# Designing a minibinder against a fungal thioesterase domain

The target is a thioesterase domain-containing protein from the leotiomyceta group of fungi, and the sequence used here may represent only one domain of it.

Target sequence: MSSELQQVLKVWDRIKANSPIYAFLLSDVYIYEAKTGVFHARLQVAPHHLNSKGTLHGVFSACVTDWAGGLAIATHGHDSTGVSTDIHVNYLSTATTGDWLEIEGRADKVGRTLSFTTVTISKKTESGQSVVAKGSHTKFLKTK

The binding site combines an exposed β-strand, V83 to Y91, with a neighbouring helical surface that includes G58, V59, A62, C63 and D66. Loops carrying N51 to H57, S93 and T94 border it.

The 64-residue binder starts as: SRFASDEAALTALVELIALLADNMPSGTIRFRIPDPEQRRAMREAFVRRFGQPPRAKNVTVIFD

In this design, the binder's strand from T28 to I33 pairs with the target's strand, its first helix lies against the helical surface, and its N-terminal loop reaches the target's loops. All structures and binding effects described here come from computation, and none has been measured. Each round makes one substitution in the best design so far and is compared with that design.

## The paired strand and the N-terminus

In round 1, R30N is a predicted loss for binding. Binder R30 sits in the middle of the paired strand, where its backbone hydrogen-bonds to target I87 and V89 and its side chain rests on target H88. Asparagine keeps the same contacts, so they do not explain the loss. Its shorter side chain may cover the histidine ring less well, and asparagine is generally less suited to β-strands. Arginine stays.

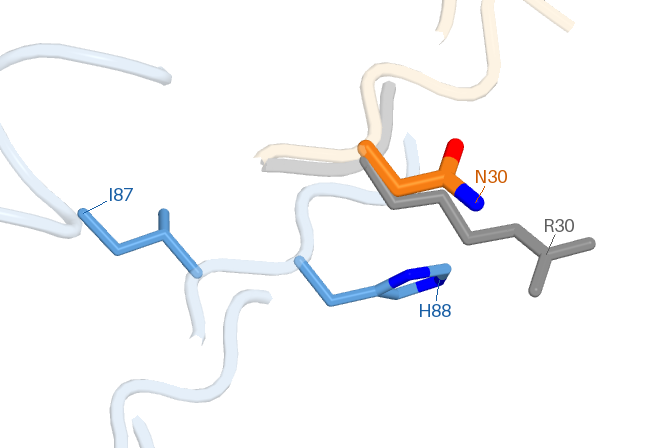
R30N beside target I87 and H88, with the old side chain in gray, the new one in orange and target residues in blue. Only one of the repeated predictions is pictured each time, with dashes for its possible hydrogen bonds; some don't hold up in repeat predictions, and the text doesn't count them.

As a result of R2N in round 2, predicted affinity increases. In the binder's N-terminal loop, R2 lies against target F24, whereas N2 lies against target T94 on another part of the surface. Removing the long, charged side chain may let the loop settle in a more favorable position. R2N is carried forward.

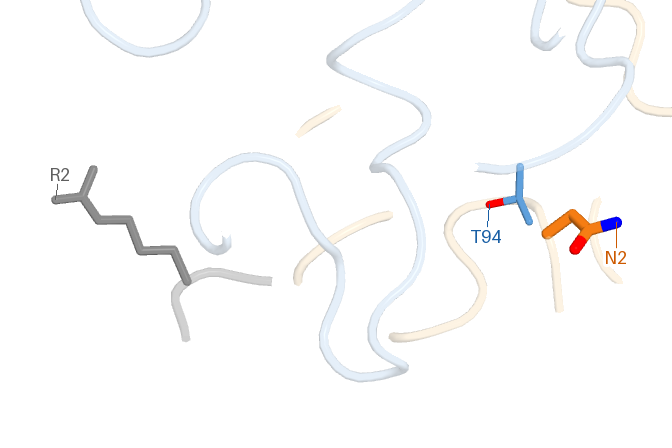
R2N near target T94, with the old binder superimposed on the new pose.

## The second helix and the loop leading into the strand

The R40E variant of round 3 is expected to bind about as well as the best design so far. Position 40 is in the binder's second helix, and neither side chain makes lasting contact with the target, which probably explains why reversing the charge matters so little. Elsewhere, binder L13 picks up a contact with target V59, while binder D6 loses its hydrogen bond to the backbone of target S52. The substitution is not kept.

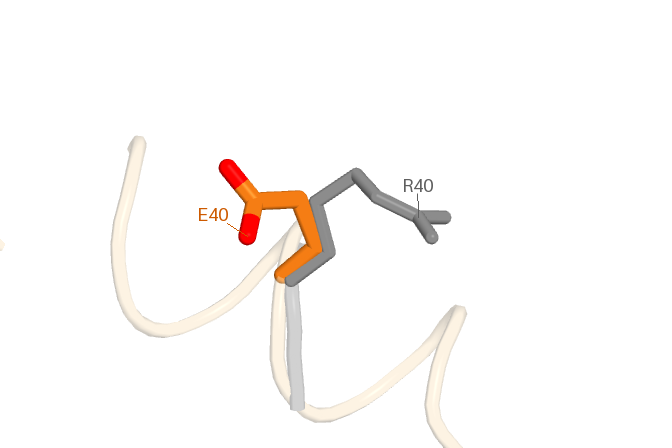
R40E, with no target residue near enough to be drawn.

In silico, round 4's M24T should sharply lower affinity for the target. Binder M24 lies in the loop between the first helix and the strand, and it rests against target S84 and T85. With threonine there, the binder cannot be placed on the target with confidence, so there are no reliable new contacts to compare. A short, β-branched side chain plausibly fails to fill the space that flexible methionine reaches. M24 is retained.

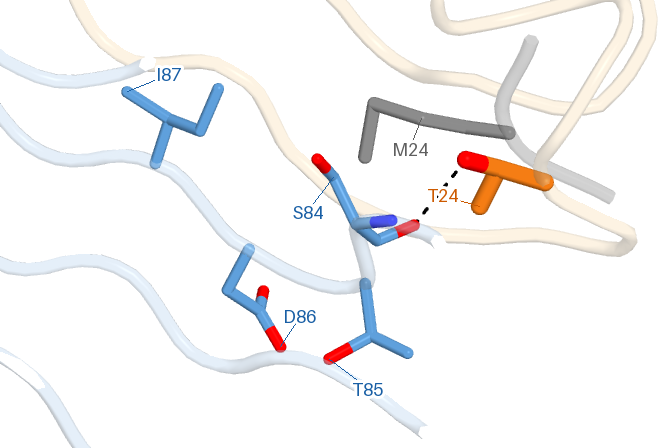
M24T beside target S84, T85, D86 and I87.

## Along the strand and around the N-terminal loop

R32F, in round 5, seems to hurt predicted binding. Binder R32 pairs through its backbone with target V89 and Y91, and its side chain lies across target H88 and N90. Phenylalanine preserves the pairing and the N90 contact but no longer touches H88. A rigid, nonpolar ring is probably a poor partner for these polar side chains. The design keeps R32 after this round.

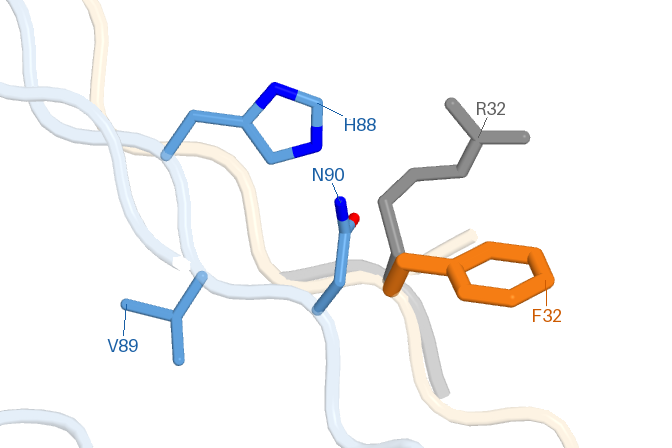
R32F opposite target H88, V89 and N90.

N2H in round 6 is predicted to be binding-neutral. Binder N2 touches target T94, while histidine finds no consistent partner. Since that contact can go at no clear cost, the earlier gain may owe more to removing arginine than to touching T94. Asparagine remains in place.

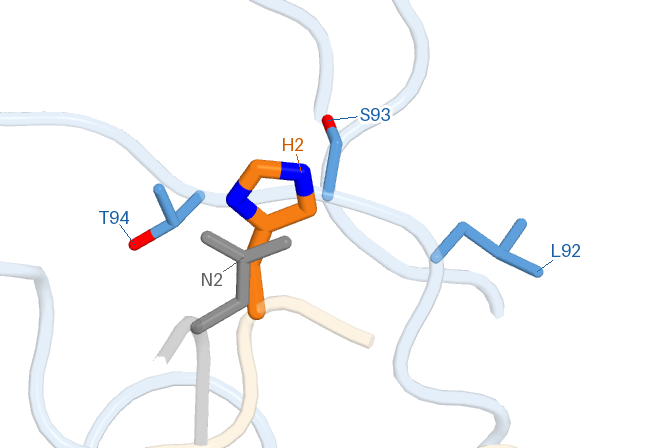
N2H near target L92, S93 and T94.

With I29L in round 7, computed affinity increases. Position 29 is on the binder's strand, and both isoleucine and leucine rest against target I87, so the contacts alone do not account for the gain. Leucine is similarly hydrophobic but branches one carbon farther from the backbone, which may give a closer fit against I87 or within the binder itself. I29L joins R2N in the best design so far.

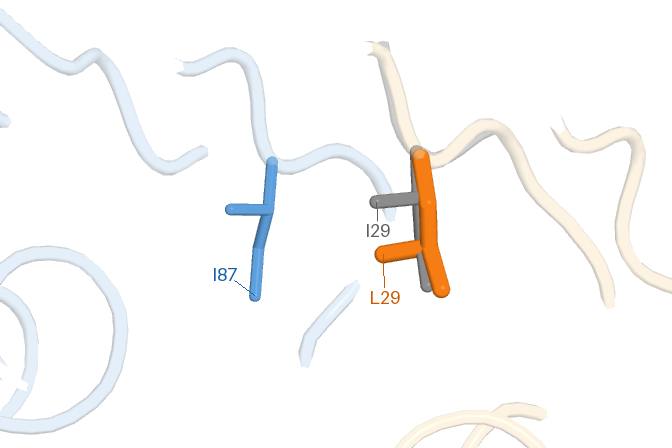
I29L against target I87.

Round 8's D6A variant is expected to bind much more weakly than the best design so far. Binder D6, in the N-terminal loop, sits against target S52 and hydrogen-bonds to it. Alanine has no side-chain group that can accept such a bond, and the modelled complex no longer has a dependable arrangement. This suggests that the aspartate anchors the loop, though it may also stabilize the start of the binder's first helix. D6 stays.

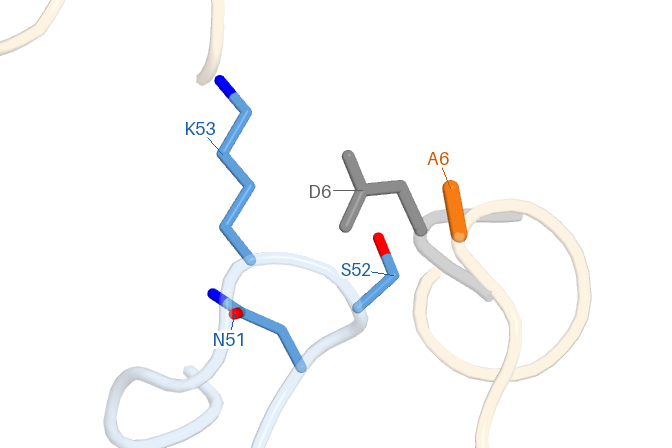
D6A beside target N51, S52 and K53.

## The first helix and the strand near H88

In silico, L13Y in round 9 should greatly reduce affinity. Binder L13, on the first helix, touches target V59. Tyrosine reaches instead to target G58 and Y91 and forms a hydrogen bond with Y91, while neighbouring binder A12 loses its own contact with V59. The large ring probably pushes the helix out of its close fit, and the new hydrogen bond does not make up for that. The substitution is dropped.

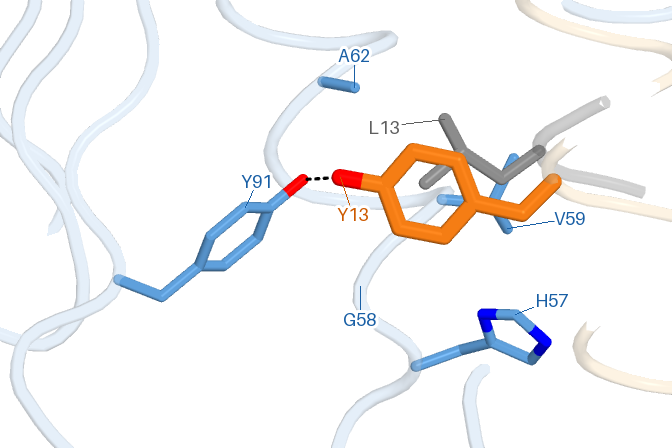
L13Y among target H57, G58, V59, A62 and Y91.

Round 10 tries R32S, which appears to help binding in the model. By now, the side chain of binder R32 touches only target N90. Serine keeps that contact and the backbone pairing with target V89 and Y91, and it adds a hydrogen bond to target H88. Taken with the phenylalanine result, this suggests that a small polar group suits the position better than a bulky one.

The binder's N-terminus also gains hydrogen bonds: the S1 backbone to target N51, the N2 backbone to the backbone of target G58, and the N2 side chain to the backbone of target S93. The benefit may therefore be only partly local. R32S is carried forward with R2N and I29L.

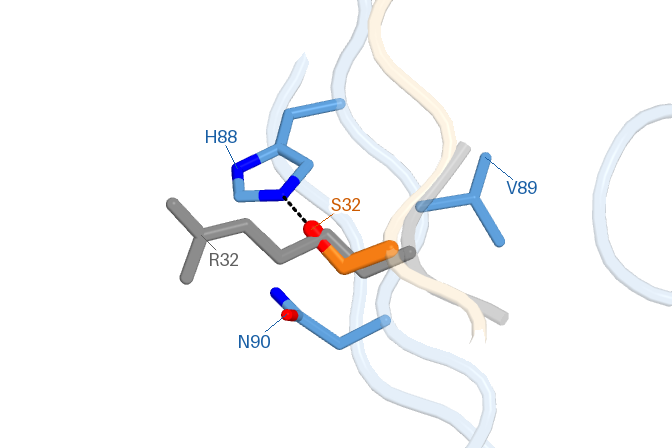
R32S opposite target H88, V89 and N90.

## The surface around Y91 and V59

F3Y, in round 11, is a large predicted loss for binding. Binder F3, which began against target F24, H48, H57 and V59, now lies against target G58 and Y91. Tyrosine holds no stable contact with the target. Backbone hydrogen bonds from binder S1 to target N51 and T55, and from binder N2 to N51, also disappear, although binder L13 gains a contact with target V59. The added hydroxyl may have no room or no partner where the phenyl ring sits, which would dislodge the tip of the loop. F3 is kept.

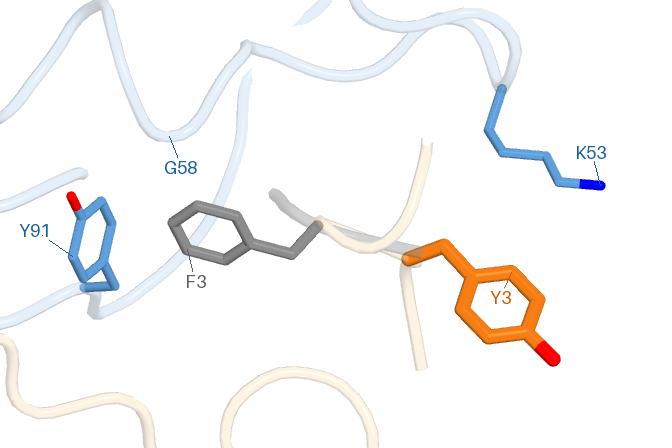
F3Y with target K53, G58 and Y91.

As a result of P34N in round 12, modelled affinity decreases. Binder P34 follows the strand and lies against the ring of target Y91, a contact that asparagine does not maintain. Binder S1 also loses its hydrogen bonds to target N51 and T55, and binder N2 loses its backbone bond to target G58. Proline often stacks well on aromatic rings and restrains the backbone, so it may steady a region on which the N-terminus also depends. Proline stays.

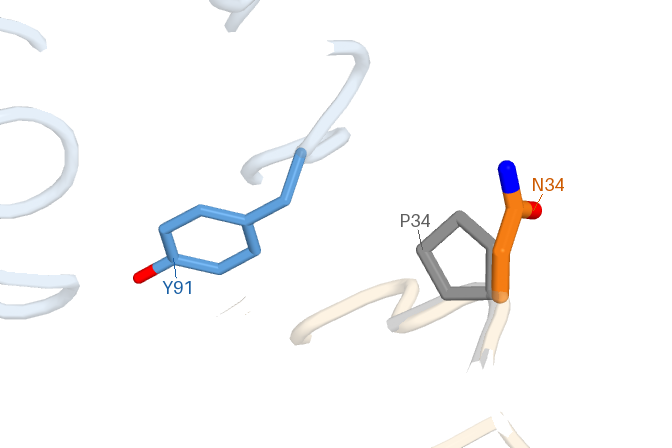
P34N next to target Y91.

The A12I variant in round 13 is predicted to bind far more weakly than the best design so far. Binder A12, on the first helix, fits against target V59, yet the larger isoleucine only grazes it. Binder A4 loses contact with target K53, while binder L13 gains contact with V59 and binder S32 gains a hydrogen bond to target N90. The likely problem is that a β-branched side chain cannot fit where the helix passes so close to the target. Alanine is retained.

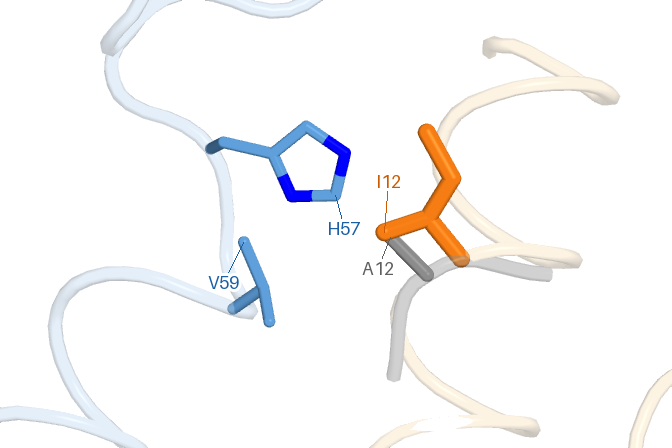
A12I near target H57 and V59.

In silico, round 14's L13A should leave affinity about the same. In the best design so far, binder L13 only brushes target V59, A62 and Y91, and alanine makes similarly faint contact with target H57 and V59.

The surrounding contacts rearrange. Binder F3 and L16 gain target H57, and binder I17 gains V59. Meanwhile, binder A12 loses V59, L16 loses A62, and D6 loses its bond to the backbone of target S52. These changes may roughly cancel, and position 13 apparently tolerates a smaller side chain much better than the bulk of tyrosine. The design keeps leucine.

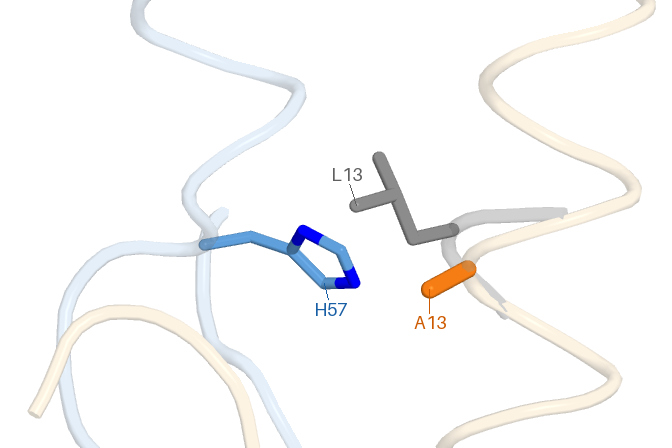
L13A near target H57, with the old binder superimposed on the new pose.

## The N-terminal loop and the start of the strand

F3L, in round 15, looks harmful to predicted binding. Where binder F3 rests firmly on target G58 and Y91, leucine makes only glancing contact. Binder S1 loses its hydrogen bonds to target N51 and T55, and binder N2 loses its backbone bond to G58. A new contact from binder D6 to N51 and a hydrogen bond from binder S32 to target N90 do not compensate. Hydrophobicity alone seems insufficient here, perhaps because a flat ring fits better over glycine. F3L is not adopted.

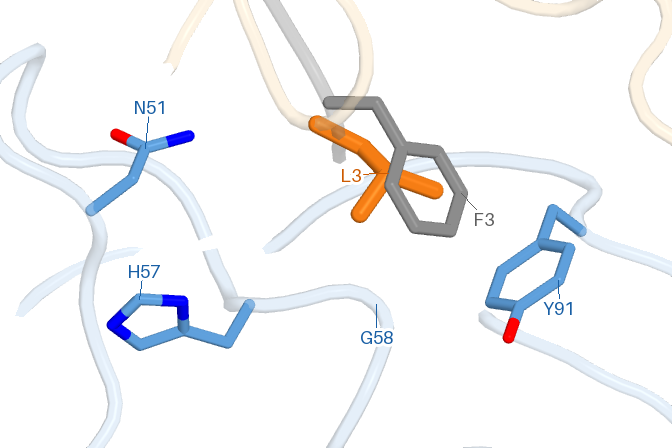
F3L with target N51, H57, G58 and Y91.

G27Y in round 16 is a major loss for computed binding. Binder G27 begins the strand and only lightly touches target T85. The tyrosine variant yields no trustworthy placement on the target, so its contacts cannot be interpreted. Glycine may be needed either to leave room where the strands meet or to adopt a backbone shape that other residues find difficult. It remains in the design.

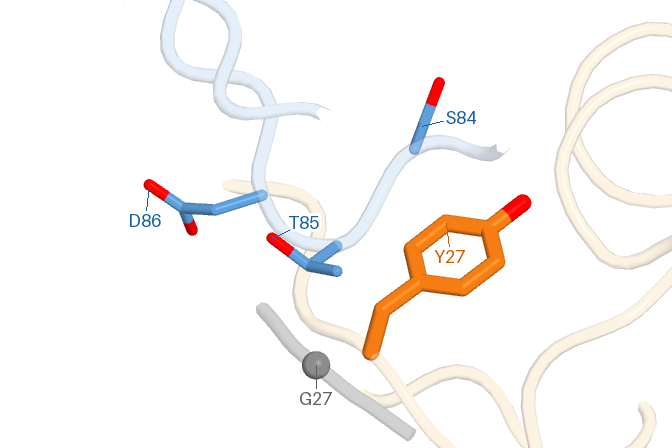
G27Y beside target S84, T85 and D86.

With F3K in round 17, predicted affinity falls. Lysine gives up binder F3's contacts with target G58 and Y91 and finds no lasting replacement. Binder S5 comes to rest on target S52, but the backbone hydrogen bonds from binder S1 to target N51 and T55, and from binder N2 to N51, are lost. As with tyrosine and leucine, the tip of the loop seems to loosen once phenylalanine is gone. F3 stays.

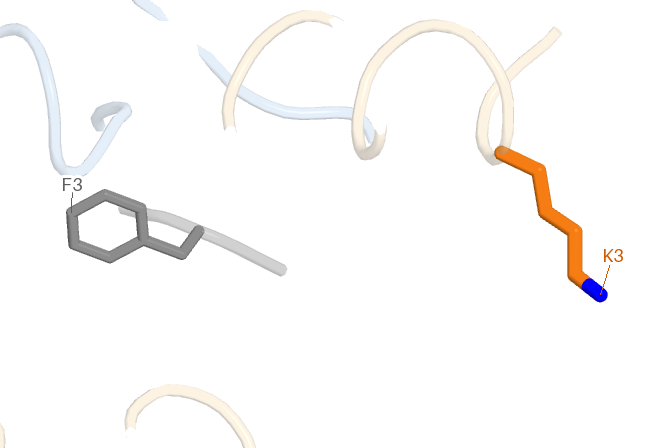
F3K, with the old binder superimposed on the new pose and no target residue near enough to be drawn.

## The assembled interface

The best design overall is the one from round 10, which carries R2N, I29L and R32S. It is predicted to bind far better than the starting design, and its interface is modelled with confidence.

Final sequence: SNFASDEAALTALVELIALLADNMPSGTLRFSIPDPEQRRAMREAFVRRFGQPPRAKNVTVIFD

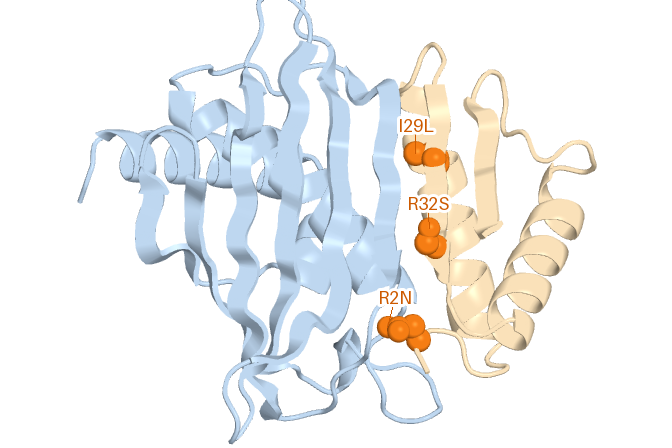
The whole final complex, with the target in pale blue, the binder in pale orange and the side chains that differ from the start as orange spheres.

## What this target wants from a binder

The predictions favor a binder strand that pairs through positions 28, 30 and 32 with the backbone of target T85, I87, V89 and Y91. Along that strand, leucine is preferred to isoleucine at 29, against target I87, and arginine to asparagine at 30, over target H88. Position 32 does best with a small polar serine that can hydrogen-bond to H88, and worse with phenylalanine. Binder F31, I33 and P34 cover target Y91, although of these only the proline was tested. Leading into the strand, the models favor methionine at 24 and glycine at 27, and strongly disfavor threonine and tyrosine in their respective places.

On the first helix, binder A12, L16 and L20 cover target V59, A62, C63 and D66. The two leucines were never varied. Added bulk at 12 or 13 is predicted to be very costly, while alanine is tolerated at 13. Position 40, away from the interface, accepts either charge.

In the N-terminal loop, the predictions favor phenylalanine at 3, against target G58 and Y91, over tyrosine, leucine or lysine. They also favor aspartate at 6, hydrogen-bonded to target S52, and a polar residue smaller than arginine at 2, where asparagine and histidine fare alike. Substitutions that loosen the binder's N-terminus from target N51, T55 and G58 are best avoided, since they accompany weaker predicted binding even when new contacts appear elsewhere.